# Glutathione S-Transferase Theta-2B: Reading a Binder One Substitution at a Time

The target is the C-terminal domain of human glutathione S-transferase theta-2B.

Target sequence: DLQARARVHEYLGWHADCIRGTFGIPLWVQVLGPLIGVQVPEEKVERNRTAMDQALQWLEDKFLGDRPFLAGQQVTLADLMALEELMQPVALGYELFEGRPRLAAWRGRVEAFLGAELCQEAHSIILSILEQAAKKT

Starting binder sequence: LSREERVYILKNSPFAETHKAAQQMLESKNKGKPYSKEDLKILKRFAREQGNEEAEEKLQELIEEVENN

The predicted pose of the binder on its target:
């Protein structure tokens, strides 16, 4: 399916430019920075929130639209890579899906495809890190 | 995507190794022990990918401290 492959390639390029490096910053803010004695500057935190909002809106409007998955009718690598990135801040308590009902429904579809066990395993590691960090000094 | 490919992607994500390094560093800190050089290098790579220059610089300093001891 040439059209689906083309859409996946388009997403991967956009993913590299606009997603990778954006949704991991909350982990630095809440966990990793404190571990090594560094703080993400507030200016960068503000820019990061804006970048996340813009990426989420683009994802919902341009890649997902009325489709069940990012590249079309079936789950592809694009969906898995996108979900993995978005779950970083979600596990840290960020609200990414408020006001984005199509993206919220998409999340449910991709998680159903992966199965609860696999999703929970990935998610539980971040929750464990937060729990350990809360026990601090 | 096959089941094997899905498992491989999730277990080999760049976040998975970063999460593991963070857990080990938290454990070391809680025990009053120094961070391992391997974990620091993992976090430095992650910081570079995230454009977190401040963290990248600090991690380089920490790596050099471990190497000098």
């Amino acid at each position: 399916d040439l059209q689906a492959r083309a859409r996946v390639h388009e997403y991967l390029g956009w993913h590299a430019d606009c997603i990778r490096g954006t949704f991991g910053i909350p982990l630095w803010v809440q966990v990793l920075g404190p571990l090594i004695g560094v703080q993400v500057p507030e200016e960068k935190v503000e820019r990061n929130r804006t970048a996340m909002d813009q990426a989420l809106q683009w994802l919902e409007d341009k890649f997902l639209g009325d489709r069940p998955f990012l590249a079309g009718q079936q789950v592809t690598l694009a969906d898995l890579m996108a979900l993995e990135e978005l779950m970083q801040p979600v596990a840290l308590g960020y609200e990414l899906f408020e006001g984005r009902p199509r993206l919220a429904a998409w999340r449910g579809r991709v998680e159903a495809f992966l199965g609860a066990e696999l999703c929970q395993e990935a998610h539980s590691i971040i929750l464990s890190i937060l729990e350990q960090a809360a026990k601090k000094t | 995507l096959s089941r094997e490919e899905r498992v491989y992607i999730l277990k080999n994500s760049p976040f998975a190794e970063t999460h593991k390094a963070a857990q080990q560093m938290l454990e070391s800190k809680n025990k009053g022990k120094p961070y391992s050089k391997e974990d620091l290098k993992i976090l430095k790579r992650f910081a570079r990918e995230q454009g977190n220059e401040e963290a990248e610089e600090k991690l380089q300093e920490l790596i050099e401290e471990v190497e000098n001891n």

Structures and outcomes here are all computed, so any effect on binding described below is a prediction, not a measurement.

## K11R and F15A

Q: Binder K11, on helix 1, comes near the target's E121 without settling against it. Binder F15, at the start of helix 2, lies against the target's E84, E85 and Q88. Good or bad for binding: K11R together with F15A?

A: Good, by prediction. The candidate becomes the best design so far. R11 now forms a salt bridge with the target's E121, while A15 keeps only the contact with E84. A likely reason is that the interface gains a charge pair and gives up a greasy ring among polar and acidic residues. The two substitutions arrive together, so neither can claim the credit.

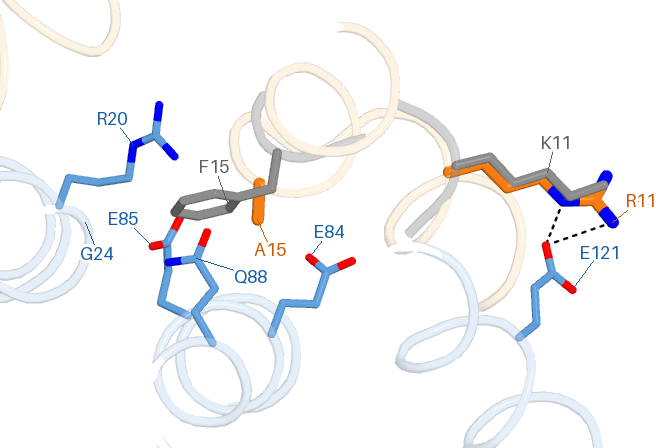
Close-up of F15A and K11R, with the old side chains in gray, the new ones in orange and the target's residues, including E84, E85, Q88 and E121, in blue. Throughout, dashed lines are the polar contacts of just the one model drawn; a bond that most other predictions lack is treated as absent in the text.

## A15K and A55F

Q: Binder A15 now touches the target's E84. Binder A55, on helix 4, rests on the target's W28. Does making A15K and A55F reduce the binder's affinity for the target?

A: Yes, predicted affinity seems to decrease, and the best design so far stays as it was. K15 does gain a salt bridge with the target's E85, and F55 spreads over W28, L32, G33, V38 and V40. More contact does not bring a better prediction here. Perhaps the large ring is too bulky for a place that held alanine, though the pair leaves the blame unassigned.

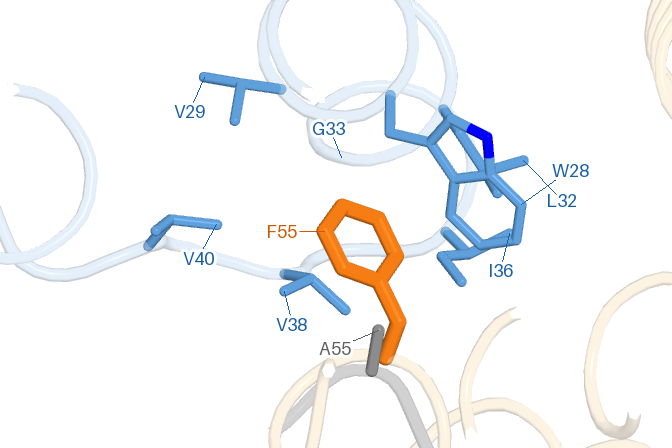
Close-up of A55F, with target residues W28, L32, G33, V38 and V40 among those drawn.

## L26M and E54D

Q: Binder L26, in helix 2, sits among the target's L35, I129, Q132 and A133. Binder E54, on helix 4, touches P41 and forms a salt bridge with the target's K44. In a hypothetical where the best design so far acquires L26M and E54D, which direction would binding move?

A: Probably nowhere; the prediction stays flat, and the candidate is not carried forward. M26 keeps all four of leucine's contacts, as might be expected of another flexible, greasy side chain. D54 loses the salt bridge, perhaps because its side chain is shorter. The backbone of binder Q50 picks up a hydrogen bond to K44, which may offset some of that loss.

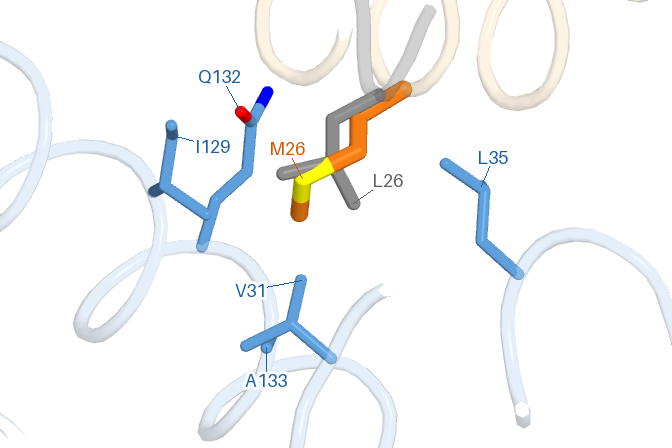
Close-up of L26M beside target residues L35, I129, Q132 and A133.

## K58R

Q: Binder K58, on helix 4, lies along the target's I36 and V38. Which direction does the affinity for the target move with K58R?

A: Nowhere; it is predicted to stay put, and K58 remains in the best design so far. R58 keeps both contacts and adds a hydrogen bond from its side chain to the backbone of I36. The positive charge is unchanged, so this is a conservative swap. The extra bond brings no visible gain in the prediction.

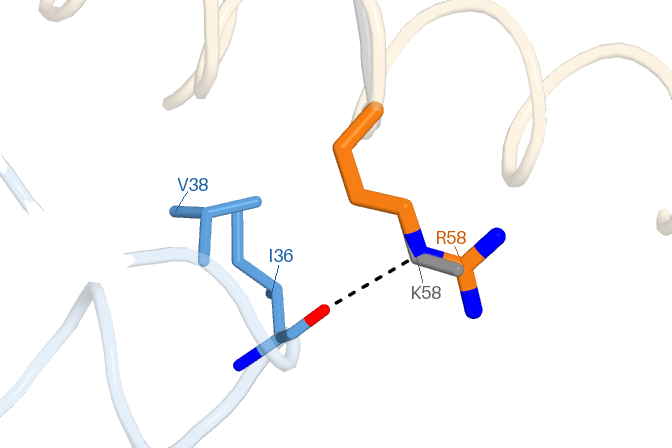
Close-up of K58R, with target residues I36 and V38.

## L26T

Q: Binder L26 still packs against the target's L35, I129, Q132 and A133. Does the binder bind the target better with L26T?

A: No, about the same, by prediction; L26 is retained. T26 is smaller and more polar, and it touches only Q132. Elsewhere, binder K29 gains a hydrogen bond to the backbone of the target's P34, and binder Q50 gains bonds to the backbone of G24 and I25. These may compensate for the lost greasy contact, but the contacts alone do not settle why the result is so even.

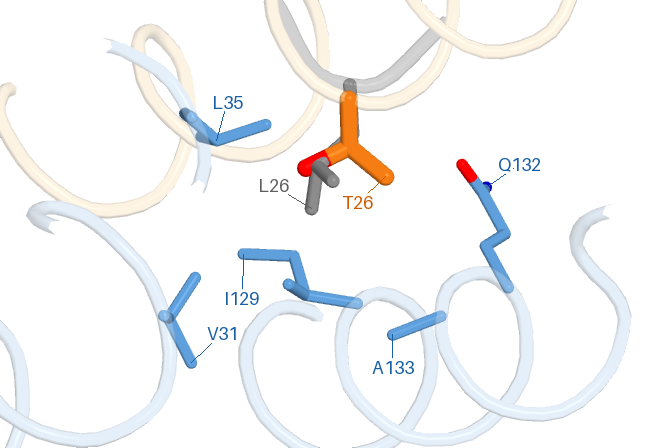
Close-up of L26T, with target residues L35, I129, Q132 and A133 among those drawn.

## E49T and L62M

Q: Binder E49, on helix 3, forms a salt bridge with the target's R20. Binder L62, near the end of helix 4, packs against I36. Does the variant with E49T and L62M weaken or strengthen the association of the binder with the target?

A: It is predicted to do neither, so the best design so far is unchanged. T49 still touches R20 but has no charge to pair with it. M62 keeps the contact with I36, one greasy side chain standing in for another. Losing a salt bridge might be expected to cost something, yet no cost appears in this combined test.

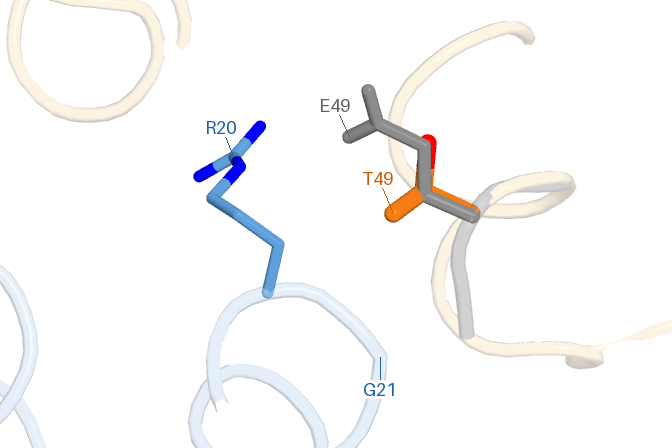
Close-up of E49T, with target residues R20 and G21.

## R3P and A47G

Q: Binder R3, at the start of helix 1, only comes near the target's E117. Binder A47, on helix 3, sits against W28. Good or bad for binding: R3P with A47G?

A: Neither good nor bad, by prediction, and neither substitution is kept. P3 has no steady contact with the target, and G47, having no side chain beyond a hydrogen, meets W28 only lightly. The likeliest reading is that both original contacts were small, leaving little to lose.

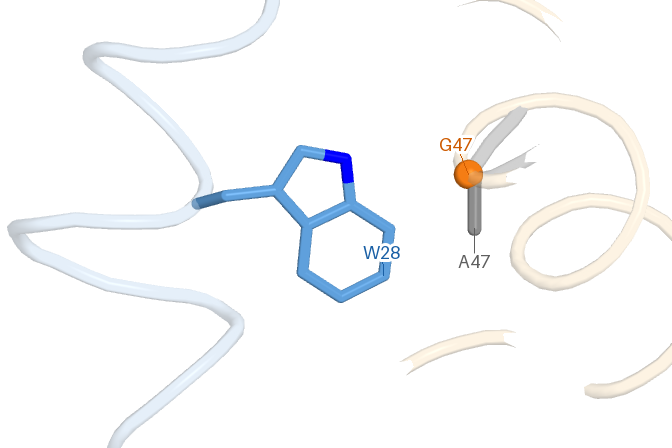
Close-up of A47G beside target residue W28.

## V7L and L43M

Q: Binder V7, on helix 1, packs against the target's L118. Binder L43, on helix 3, packs against L32. Does the pair V7L and L43M reduce the binder's affinity for the target?

A: No, predicted affinity seems steady, and the best design so far keeps V7 and L43. L7 now touches E121 instead of L118, while binder R3 and R6 move onto L118. M43 holds the contact with L32. Both replacements stay greasy, which probably explains why so little changes.

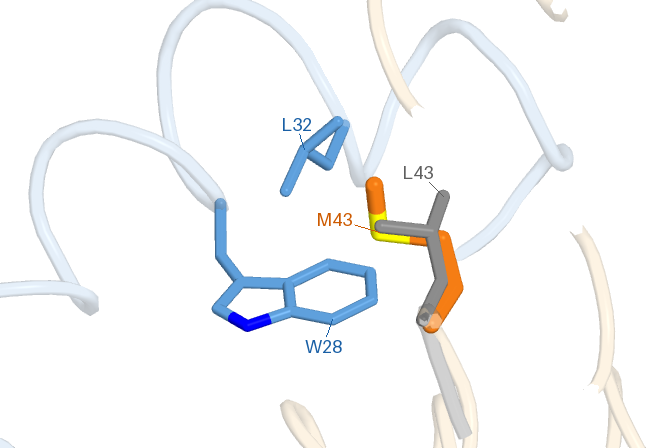
Close-up of L43M, with target residues W28 and L32.

## P14R and A47M

Q: Binder P14, at the start of helix 2, touches the target's R20 and M81. Binder A47 again faces W28. In a hypothetical where the best design so far acquires P14R and A47M, which direction would binding move?

A: Downward, most likely, and by a large margin in the prediction. The candidate is dropped. R14 places a positive charge close to the target's R20, also positive, and repulsion between them is a plausible cause. M47 still packs on W28, but it is much larger than alanine, so its share of the damage cannot be ruled out.

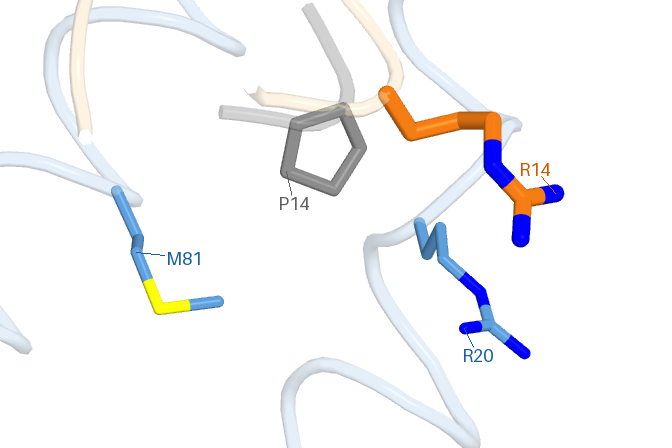
Close-up of P14R, with target residues R20 and M81.

## A55V

Q: Binder A55 rests on the target's W28, this time with no other substitution alongside. Which direction does the affinity for the target move with A55V?

A: Downward, by prediction, so alanine stays. V55 reaches both W28 and V38, yet the neighboring binder E54 loses its contact with P41 and its salt bridge with K44. The added bulk may disturb the fit around this position, making the extra greasy contact a poor trade.

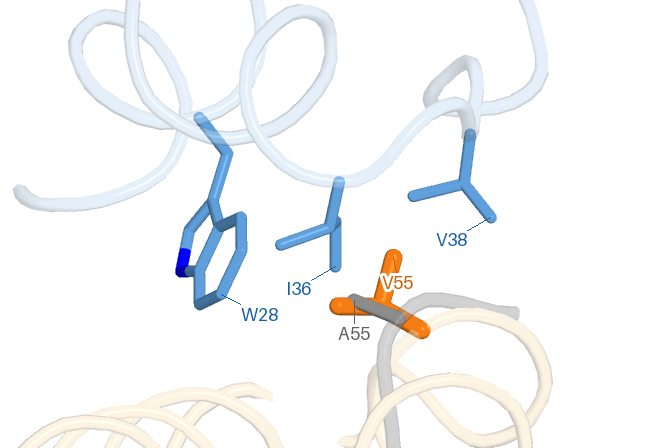
Close-up of A55V, with target residues W28, I36 and V38.

## H19Q and F46M

Q: Binder H19, in helix 2, hydrogen-bonds to the target's Q88 and packs on Q88, I125, I126 and I129. Binder F46, in helix 3, covers R20, G24, W28 and L32. Does the binder bind the target better with H19Q and F46M?

A: No, worse, by prediction, and the best design so far stands. Q19 keeps the hydrogen bond to Q88 but leaves the three isoleucines. M46 keeps G24, W28 and L32 but loses R20. The loss of two rings and part of their contact surface is a reasonable suspect, although the test does not separate one position from the other.

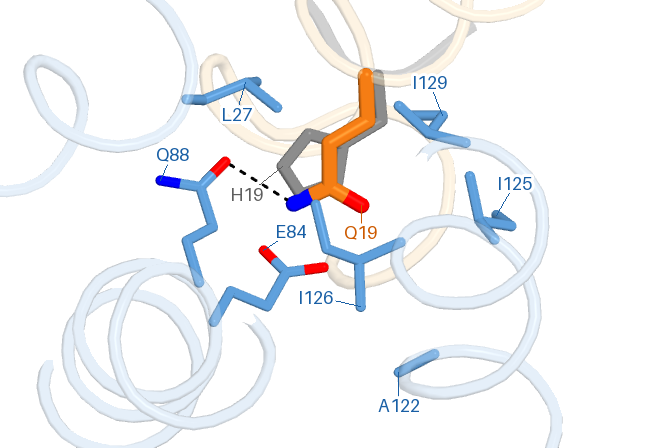
Close-up of H19Q, with target residues Q88, I125, I126 and I129 among those drawn.

## L10V

Q: Binder L10, on helix 1, packs against the target's E84, L114 and A122. Does the L10V variant weaken or strengthen the association of the binder with the target?

A: It strengthens it, by prediction, and V10 enters the best design so far. The new side chain touches L114 and L118, both greasy, and no longer rests on the acidic E84. A smaller hydrophobic residue may simply fit this spot better. As the only substitution made, it accounts for the predicted gain.

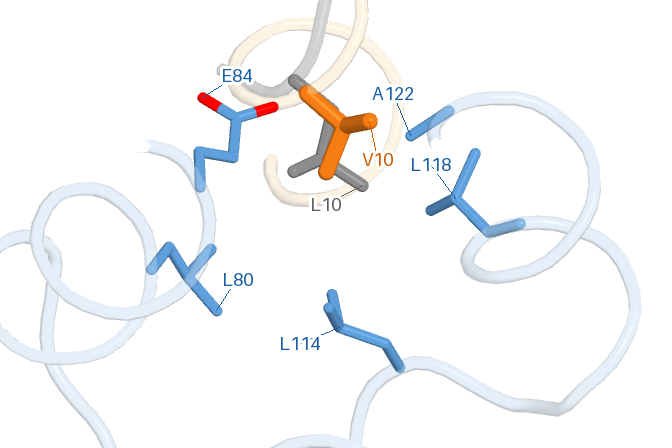
Close-up of L10V, with target residues E84, L114, L118 and A122 among those drawn.

## K29F

Q: Binder K29, farther along helix 2, lies against the target's L35. Good or bad for binding: K29F?

A: Neither good nor bad, by prediction; K29 stays. F29 keeps L35 and adds contact with the target's K136. Meanwhile binder H19 and A22 both lose their contacts with I129. Those losses may cancel whatever the aromatic ring gains.

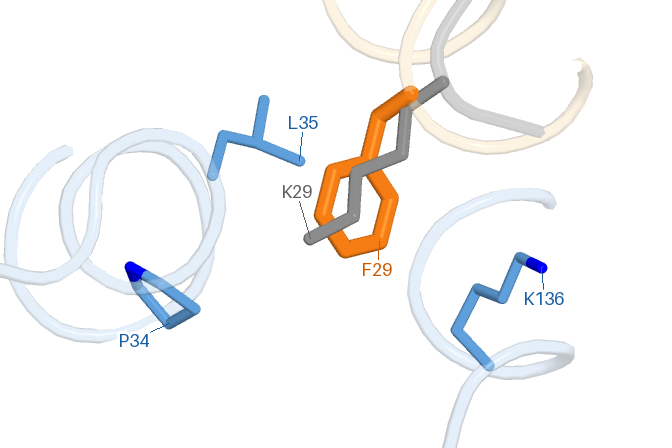
Close-up of K29F, with target residues P34, L35 and K136.

## L43R

Q: Binder L43, on helix 3, packs against the target's L32. Does L43R reduce the binder's affinity for the target?

A: Yes, predicted affinity seems to decrease, and by a large amount. The best design so far keeps L43. R43 touches both W28 and L32, so the problem is not a lack of contact. More likely, a charged side chain is poorly suited to this greasy neighborhood, where binder F46 also loses its contacts with L27 and L32.

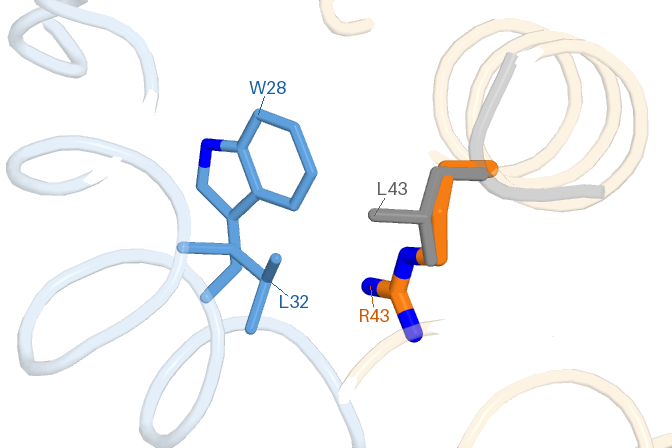
Close-up of L43R, with target residues W28 and L32.

## E53D

Q: Binder E53, on helix 4, has no steady contact with the target. In a hypothetical where the best design so far acquires E53D, which direction would binding move?

A: Probably nowhere; the prediction stays flat, and E53 is kept. D53 comes near the target's K44 without making a firm contact. The charge is the same and the position lies at the margin of the interface, so a small effect is unsurprising.

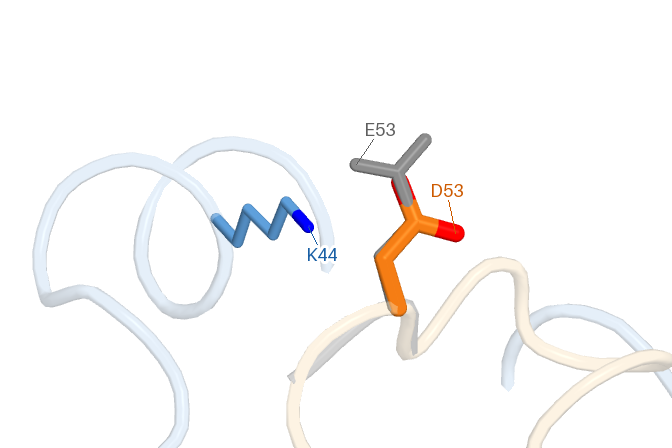
Close-up of E53D, with target residue K44.

## H19Q and L26F

Q: Binder H19 hydrogen-bonds to the target's Q88 and packs on I126 and I129. Binder L26 holds its place among L35, I129, Q132 and A133. Which direction does the affinity for the target move with H19Q and L26F?

A: Nowhere; it is predicted to stay put, and both original residues remain. Q19 keeps its bond to Q88 and its contact with I129 but loses I126. F26 retains all of leucine's contacts and adds V31. The larger greasy side chain may offset what Q19 gives up, though only separate tests could show that.

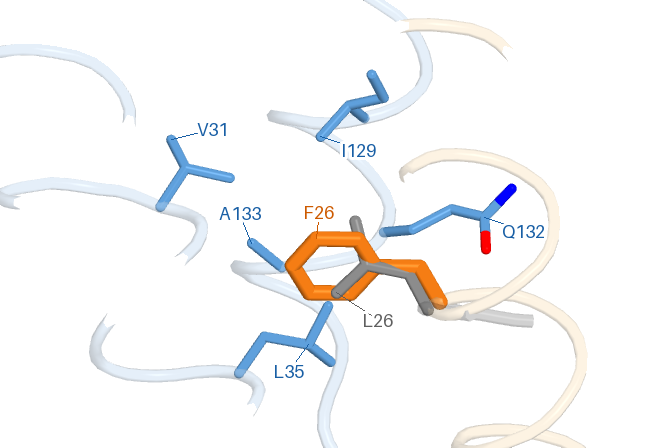
Close-up of L26F, with target residues V31, L35, I129, Q132 and A133.

## E49A and E53D

Q: Binder E49 forms a salt bridge with the target's R20, while E53 has no steady target contact. Does the binder bind the target better with E49A and E53D?

A: No, about the same, by prediction, and the best design so far does not change. A49 touches R20 but cannot form the salt bridge, and D53 still finds no steady partner. Binder P14 also gains contact with R20, which may soften the loss. The contacts do not fully explain the level result.

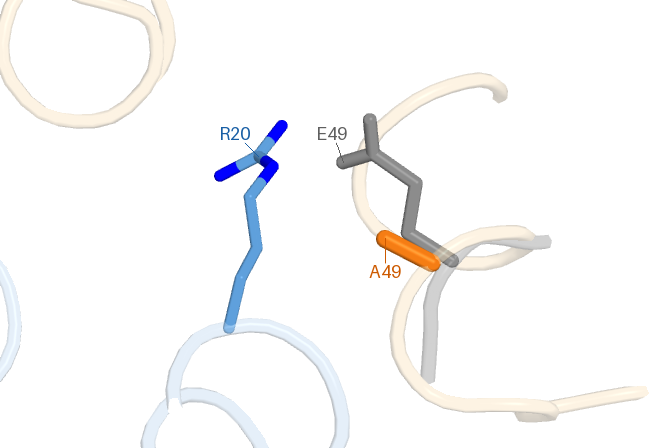
Close-up of E49A, with target residue R20.

## R11K and Q50T

Q: Binder R11 forms a salt bridge with the target's E121. Binder Q50, at the end of helix 3, touches G21, G24 and I25 and hydrogen-bonds to W28 and to the backbone of R20. Does the variant with R11K and Q50T weaken or strengthen the association of the binder with the target?

A: It is predicted to do neither, so R11 and Q50 are retained. K11 preserves the salt bridge, as its matching charge allows. T50 loses the bond to the backbone of R20 but keeps the one to W28, and its own backbone now bonds to K44. The polar role of this position largely survives.

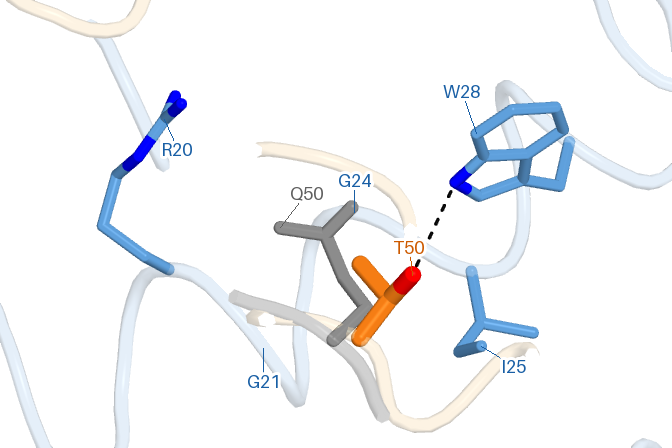
Close-up of Q50T, with target residues R20, G21, G24, I25 and W28.

## Q23L

Q: Binder Q23, on helix 2, hydrogen-bonds to the target's S128. Good or bad for binding: Q23L?

A: Good, by prediction, and L23 is carried forward. It gives up the hydrogen bond and packs on S128, I129 and Q132. A greasy side chain probably makes better use of the surface beside I129 than a single polar bond did. With no other substitution made, the predicted gain belongs to Q23L.

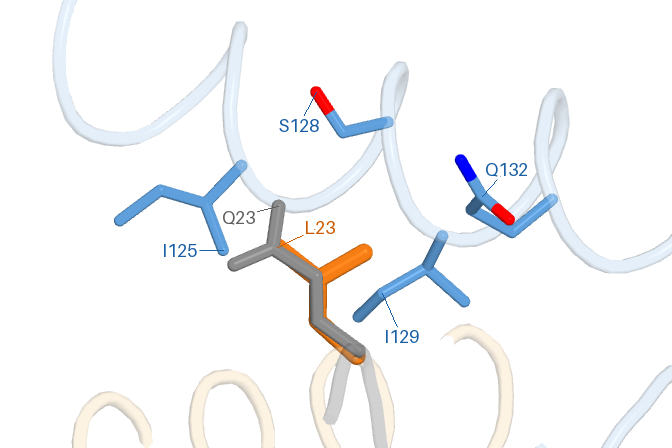
Close-up of Q23L, with target residues I125, S128, I129 and Q132.

## The overall best design

The Q23L candidate is the overall best, combining K11R, F15A, L10V and Q23L. It is predicted to bind far better than the starting design.

Final binder sequence: LSREERVYIVRNSPAAETHKAALQMLESKNKGKPYSKEDLKILKRFAREQGNEEAEEKLQELIEEVENN

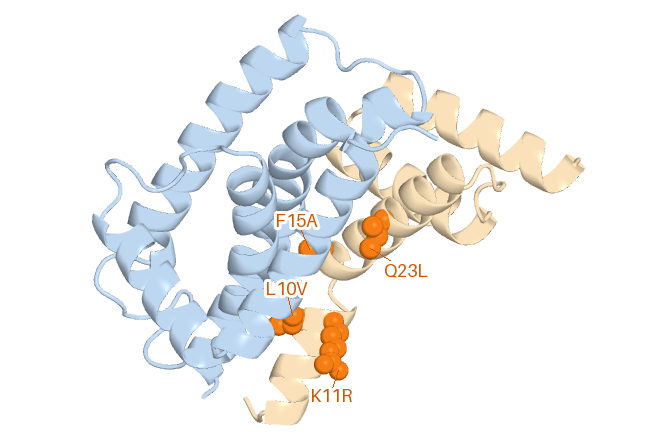
The whole final complex, with the target in pale blue, the binder in pale orange and the side chains that differ from the start shown as orange spheres.

## What this target wants from a binder

The predictions favor a greasy core with polar contacts around it. On helix 1, binder position 10 favors valine over leucine, near the target's L114 and L118. On helix 2, position 23 favors leucine over glutamine, beside I129. Position 26 is forgiving: leucine, methionine, threonine and phenylalanine come out level, although methionine and phenylalanine were tried only in pairs.

Around the target's W28 and L32, size and charge matter. Position 55 favors alanine; valine alone is predicted to be worse, as is phenylalanine in a pair. Position 43 favors a greasy residue and strongly disfavors arginine. F46 covers much of this area and is worth keeping, though its replacement was tested only alongside H19Q.

Charge should match its surroundings. A basic residue at position 11 can pair with the target's E121, and lysine or arginine can do so. A positive charge at position 14, close to the target's R20, is best avoided, with the caution that P14R came with A47M. Yet salt bridges are not all decisive: replacing E49 or E54 in paired tests left the predictions level.

The broader lesson is to judge fit and chemistry together. Several candidates gain contacts and are still predicted to bind worse, so a longer list of touching residues is not, by itself, a reason to choose a substitution.